# Mutating a nanobody against a UspA domain-containing protein

The target, a bacterial UspA domain-containing protein: MGMVSTEAPMMRRPVSPRPLVVIRFDDPNVEYEQAVYMAVNEALDRYPDAQFELVAVTPTQGNAAKVAIETTRARRNAEKVLRSLTQMGLTSDRIILSSLSNDQIDSNEVHLYIR

The starting nanobody: EVQLQASGGGLVQAGGSLRLSCAASGRTSSITTAAWFRQAPGKEREFVTAIVLSIGLTSYTDSVKGRFTISRDNAKNTVYLEMNSLKPEDTAVYYCATRVEMKGRRDLRVSAWDYWGQGTQVTVSS

In silico complex, binder last:
Amino acid sequence: MGMVSTEAPMMRRPVSPRPLVVIRFDDPNVEYEQAVYMAVNEALDRYPDAQFELVAVTPTQGNAAKVAIETTRARRNAEKVLRSLTQMGLTSDRIILSSLSNDQIDSNEVHLYIR
Amino acid sequence: EVQLQASGGGLVQAGGSLRLSCAASGRTSSITTAAWFRQAPGKEREFVTAIVLSIGLTSYTDSVKGRFTISRDNAKNTVYLEMNSLKPEDTAVYYCATRVEMKGRRDLRVSAWDYWGQGTQVTVSS
């Protein structure tokens, strides 16, 4: 999967790959479902056959043990978001789950992209 | 398959209220979104309101905002439309509809909905 930053290149719309949503799990109970739903709905208004990618983003600040823990958390968080989306009716064949590391963040994130 | 039964229509005076019900049966675990449409005589069926069953997110056509409220009771597989401050132009047959796949919020086409009820008549006299 991608091991690079999710920073969008300076390509303009629709070719700029910016995330639709960035979910920060600095609160493990963050409420994301409405924001994610609305973003996917807006994307489907423009692109009814759109594909989506959920990226589990692991902070890599700290020692190897901390990074391993954060990697497991990032995967679990992305899987939670995936289950929410499929429960809302977005079929799983439209969603790619991937991961990357980022040394510029201090908490787990999940990024949602249109592809 | 999913079957939908709409009920609760009737005759009311302008300014009055009605509550419609839409009961779903069959393979209801697959439906994700429910909506109400209406069709006035001589007009095309038009979107009124929708609710996302899992999260309770609602949307309304502009002409009913503030007057109509959609709600759901997932345990009973039932969706409701509470209509207040009714106007003669609200007169129509009201249909409930459900769908399986997530669609865009602006996708209000009749063809985007998988299952339909028979409809219930609402008549608002002046």

Residues are numbered sequentially along each chain, without an antibody numbering scheme. The starting nanobody lay against a helix carrying the target's Glu33, Tyr37, Asn41 and Asp45, and against a neighboring stretch from Met88 to Leu90. Its CDR2 loop covered target Tyr37, while Met102 of CDR3 reached between the two segments.

All structures were computed, and every effect on binding was a prediction from how the modelled interface scored, with nothing measured.

## Candidate 1: Gly104Tyr + Arg105Tyr + Asp107His

This candidate scored far below the starting design and had no reliable pose. Gly104 had sat near the target's Asn41, Leu44 and Asp45, beside Arg105's backbone hydrogen bond to Asp45. Two adjacent rings may have crowded this turn.

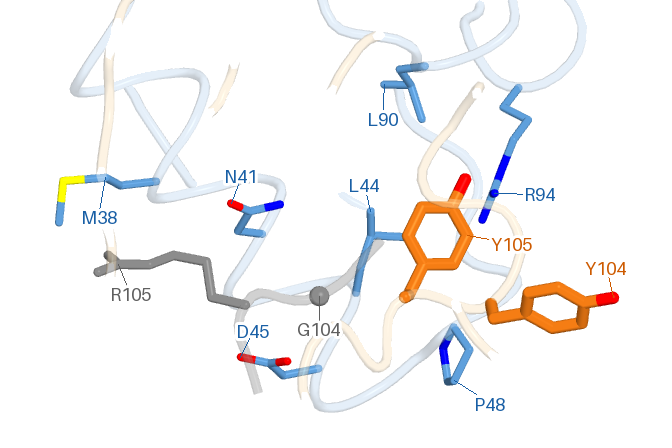
Arg105Tyr and Gly104Tyr laid onto the earlier pose near target Asn41 and Asp45, with old side chains gray, new ones orange and target residues blue. Only one of the repeated predictions is pictured each time, with dashes for its possible hydrogen bonds; a bond that most other predictions lack is treated as absent in the text.

## Candidate 2: Leu57Thr + Thr58Ala

The pair scored above the starting design and became the running best. Leu57 had rested against target Tyr37; threonine kept that contact and added a hydrogen bond to target Gln34. Its methyl and hydroxyl plausibly suited a spot with both aromatic and polar neighbors. Position 58 made no consistent contact before or after, though an indirect contribution remained possible.

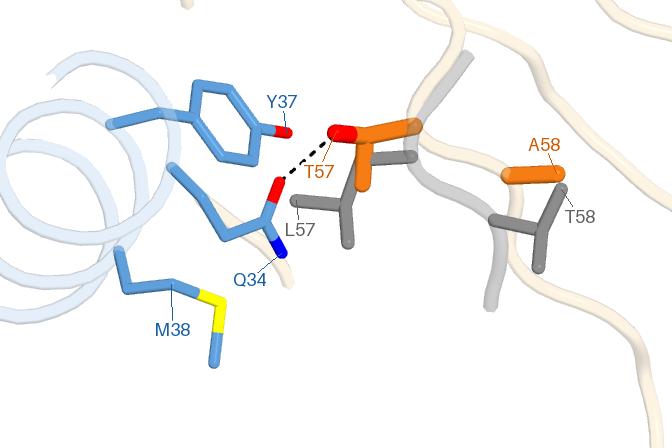
Leu57Thr and Thr58Ala with target Gln34, Tyr37 and Met38.

## Candidate 3: Lys103Ser + Gly104Arg + Arg105Tyr

These mutations scored far below the running best, and no dependable pose emerged. The backbones of Gly104 and Arg105 had both hydrogen-bonded to target Asn41, which Lys103 only grazed. Replacing glycine may have hindered the shape needed for those bonds.

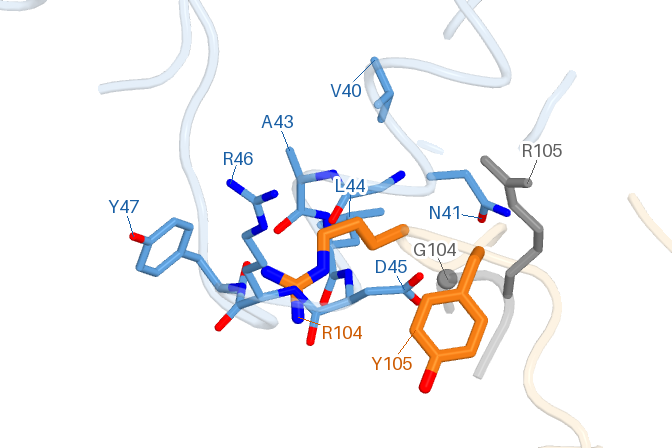
Arg105Tyr and Gly104Arg laid onto the earlier pose near target Asn41, Leu44 and Asp45.

## Candidate 4: Ile55Arg + Glu101Val

The score fell far below the running best, with the nanobody's placement uncertain. Ile55 had nestled against the target's Glu33, Tyr37 and Met88, and Glu101 against Thr91. Arginine could in principle pair with Glu33, but its charge may have suited the rest of that patch poorly.

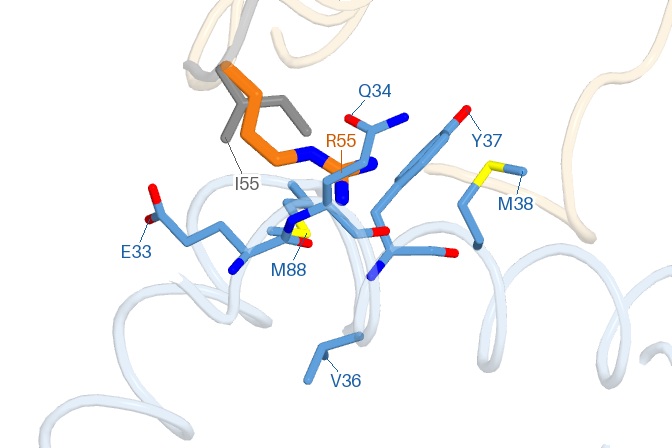
Ile55Arg laid onto the earlier pose near target Glu33, Tyr37 and Met88.

## Candidate 5: Val52Ile + Thr57Ser

Candidate 5 scored far below the running best and lacked a trustworthy pose. Both original side chains had touched target Tyr37, and Thr57 had also bonded to Gln34. Adding one carbon and removing another were small changes, so the size of the drop hinted at a close fit around the ring.

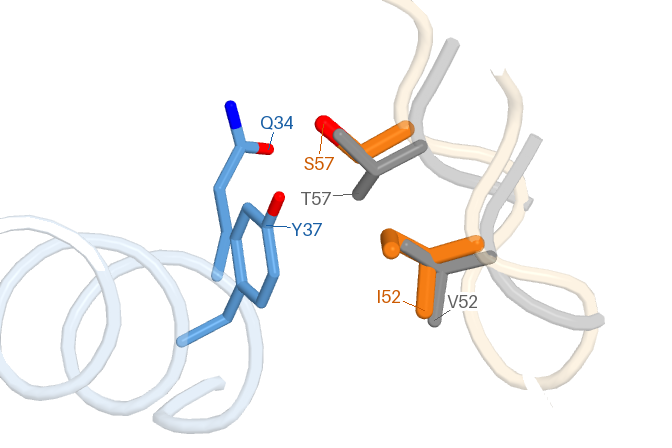
Thr57Ser and Val52Ile with target Gln34 and Tyr37.

## Candidate 6: Ser54Gln + Ile55Phe + Arg106Leu

This trio scored far below the running best, leaving no credible pose. Ser54 had contacted target Gln87, Ile55 the patch around Tyr37, and Arg106 Asp45. Extra bulk in CDR2 or the loss of positive charge near Asp45 could each have been costly.

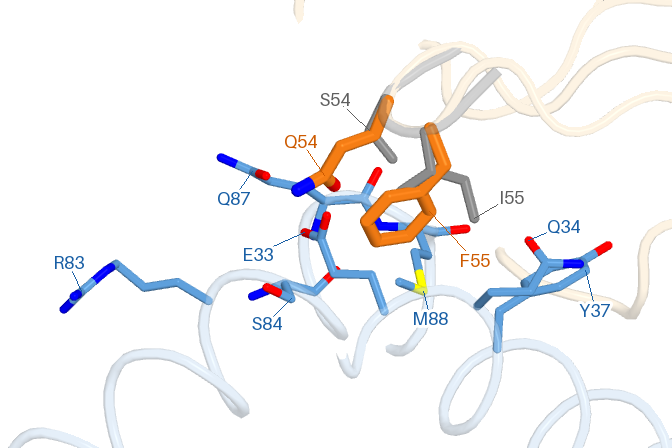
Ile55Phe and Ser54Gln laid onto the earlier pose near target Tyr37, Gln87 and Met88.

## Candidate 7: Val100Ser + Arg106Lys

Scoring above the running best, this pair joined Leu57Thr + Thr58Ala in the design carried forward. Lysine preserved arginine's charge, along with its packing and backbone hydrogen bond at target Asp45. Serine, like valine, only brushed target Gly89. The nanobody's Val52 gained a contact with target Met88, but the mutated residues' own contacts did not explain the improvement.

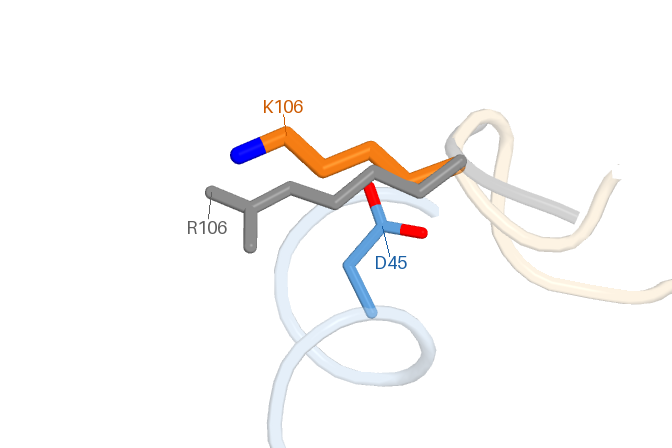
Arg106Lys with target Asp45.

## Candidate 8: Thr33Ser + Ile55Leu + Gly104Ala

The combination scored below the running best. Leu55 kept isoleucine's three partners, and Ala104 pressed against the target's Leu44 and Asp45 where glycine had only skimmed them. However, Ser33 lost threonine's faint contact with target Met88, and Val52 also left that methionine. Looser packing there may have outweighed the added contacts.

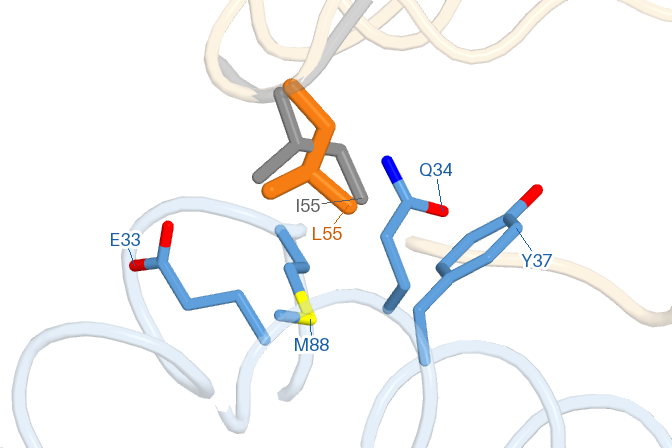
Ile55Leu with target Glu33, Gln34, Tyr37 and Met88.

## Candidate 9: Val52Ile + Gly104Glu + Lys106Arg

This candidate landed far below the running best, in a different pose. Position 52 traded the target's Tyr37 and Met88 for Glu42, Glu104 ended up grazing Gln34, and Arg106 left Asp45 for a salt bridge with Glu42. In the original pose, glutamate would have sat near the acidic Asp45, a repulsion that may have encouraged the move.

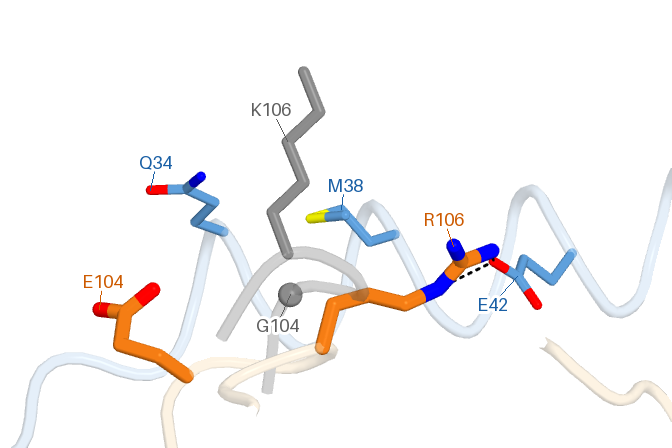
Gly104Glu and Lys106Arg near target Gln34, Met38 and Glu42, with the old nanobody laid onto the new pose.

## Candidate 10: Val52Pro + Ser54Gly + Asp107Asn

These changes scored below the running best. Pro52 lost valine's contact with target Met88 and scarcely reached Tyr37, while Gly54 gave up Gln87. Ile55 and Thr57 also came off Tyr37, suggesting that CDR2 had been reshaped. Asn107 stayed peripheral, and new contacts elsewhere in CDR3 evidently did not compensate.

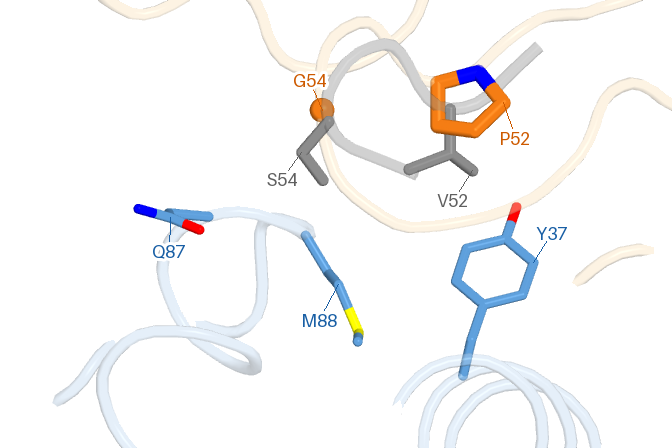
Val52Pro and Ser54Gly with target Tyr37, Gln87 and Met88.

## Candidate 11: Ile55Leu + Asp107Leu

The pair scored far below the running best and could not be placed with confidence. Leu55 had preserved its contacts in candidate 8, which cast some suspicion on Leu107. Aspartate there had hardly touched target Asp45, so a hydrophobic replacement may have disturbed the loop itself.

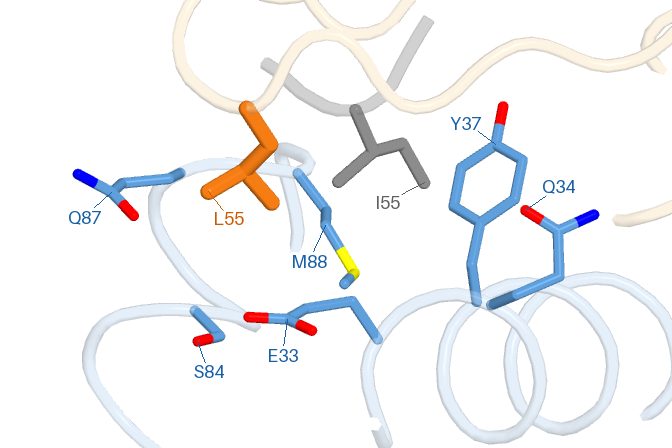
Ile55Leu with target Glu33, Tyr37 and Met88.

## Candidate 12: Thr32Val + Thr57Leu + Lys106Arg

Here the score came in below the running best. Val32 retained the target's Met88 and Gly89, and Arg106 retained Asp45. Leu57 touched target Gln34 and Tyr37 but had no hydroxyl to bond with Gln34, consistent with that bond being useful. Val52 also lost target Met88, and Arg105 its backbone bond to Asn41.

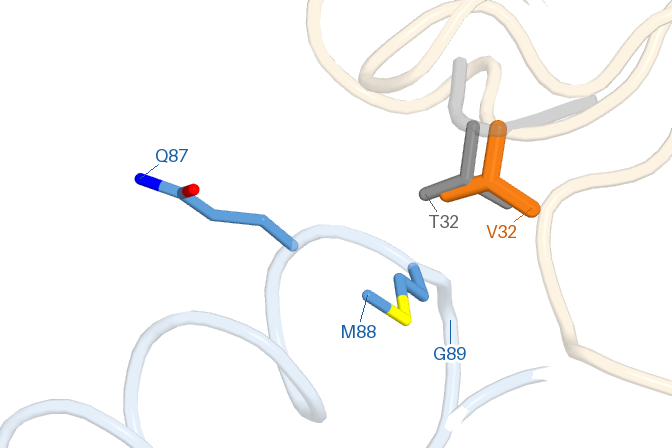
Thr32Val with target Gln87, Met88 and Gly89.

## Candidate 13: Ser100Val + Lys106Tyr

Candidate 13 scored far below the running best. Val100 still brushed target Gly89, and Tyr106 kept both packing and a backbone bond at Asp45, so the contacts offered no explanation. Since earlier running bests had tolerated Val100, losing the positive charge near Asp45 was a plausible cause.

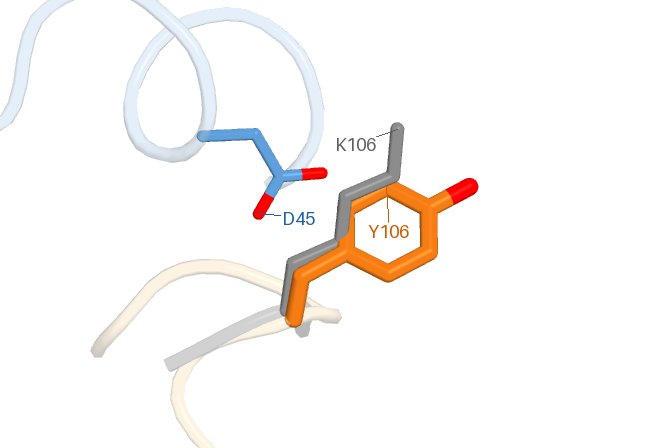
Lys106Tyr with target Asp45.

## Candidate 14: Lys103Arg + Arg105His + Asp107Pro

This set scored far below the running best. His105 lost arginine's backbone bond to target Asn41 but added packing on Met38 and Asn41 and another hydrogen bond to Asp45. Arg103 remained marginal, and Pro107 lost contact. Elsewhere, Thr57 left target Tyr37, Met102 left Leu44, and Glu101 lost a salt bridge to Arg94. Proline may have distorted the loop.

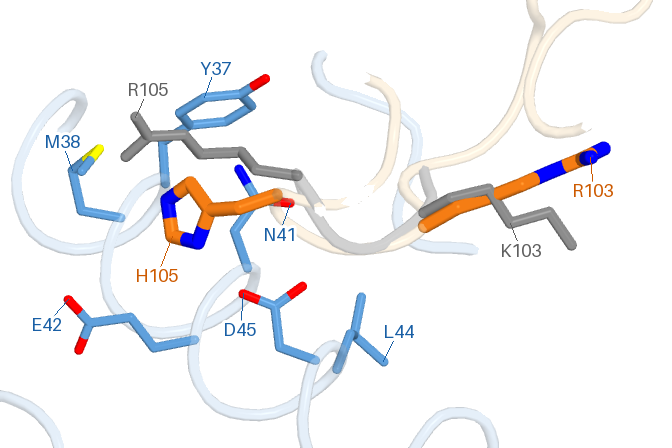
Arg105His and Lys103Arg with target Met38, Asn41, Leu44 and Asp45.

## Candidate 15: Thr32Ser + Ile55Phe + Lys106Gln

The result was a score far below the running best. Ser32 kept target Met88 but lost Gly89, Phe55 swapped Tyr37 for Ser84, and Gln106 let go of Asp45. Thr57 also lost both Gln34 and Tyr37. The larger ring may have displaced CDR2 while the neutral glutamine loosened CDR3.

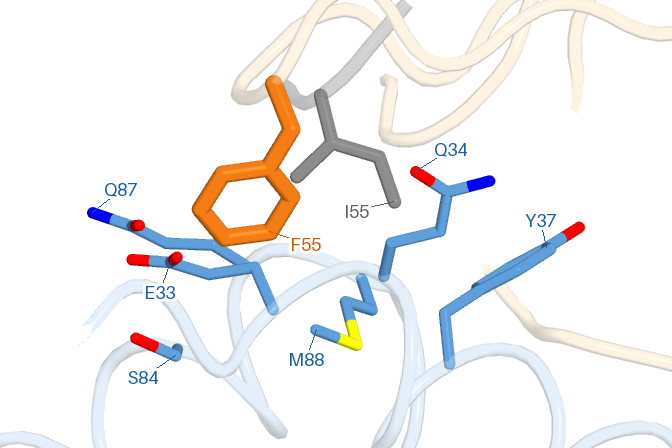
Ile55Phe with target Glu33, Tyr37, Ser84 and Met88.

## Candidate 16: Thr32Ala + Arg105Phe + Asp107Glu

These mutations scored above the running best and were kept. Phe105 spread across the target's Tyr37, Met38, Asn41 and Glu42 while preserving arginine's backbone bond to Asp45. The backbone bond to Asn41 passed to Gly104. Ala32 retained only target Met88, and Glu107 made no consistent contact.

The ring's broad packing was the likeliest benefit, though it was not tested alone. Tyrosine here had fared badly only alongside Gly104 replacements, and histidine alongside Pro107.

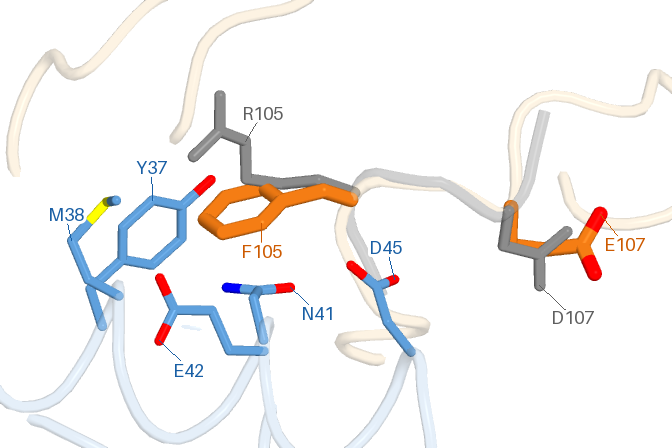
Arg105Phe and Asp107Glu with target Tyr37, Met38, Asn41, Glu42 and Asp45.

## The resulting design

Candidate 16 was the best overall, scoring far above the start with a confidently predicted interface. It carried Thr32Ala + Leu57Thr + Thr58Ala + Val100Ser + Arg105Phe + Arg106Lys + Asp107Glu.

Its sequence: EVQLQASGGGLVQAGGSLRLSCAASGRTSSIATAAWFRQAPGKEREFVTAIVLSIGTASYTDSVKGRFTISRDNAKNTVYLEMNSLKPEDTAVYYCATRSEMKGFKELRVSAWDYWGQGTQVTVSS

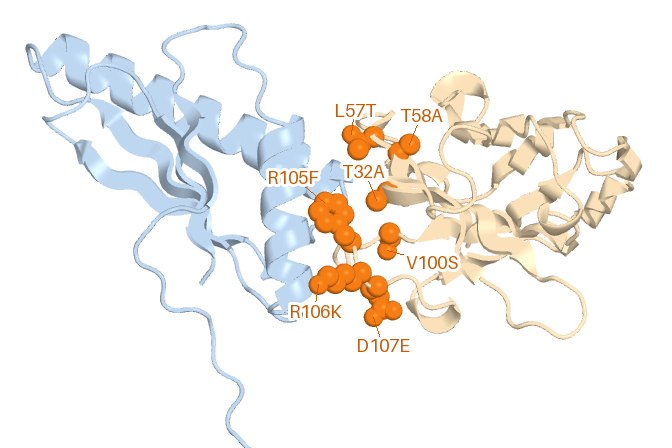
The whole complex, with the target pale blue, the nanobody pale orange and side chains that differ from the start as orange spheres.

## What this target wants from a binder

The predictions favored compact, branched side chains around target Tyr37: Val52, Ile55 and Thr57, whose hydroxyl also reached Gln34. Small residues at nanobody positions 32 and 54 met the target's Met88 and Gln87. Met102, never mutated, supplied a flexible hydrophobic link from target Tyr37 and Val40 to Met88 and Leu90, with a backbone bond to Gly89.

Along the target helix, they favored glycine at nanobody position 104, phenylalanine at 105 and a positive residue at 106, together holding backbone bonds to Asn41 and Asp45. Position 107 was acidic in every running best.

The changes to avoid were replacing Val52, Ile55 or Gly104, neutralizing position 106, and uncovering target Tyr37. Every candidate that did so scored lower, although mutations always came in groups, so these preferences remained inferences.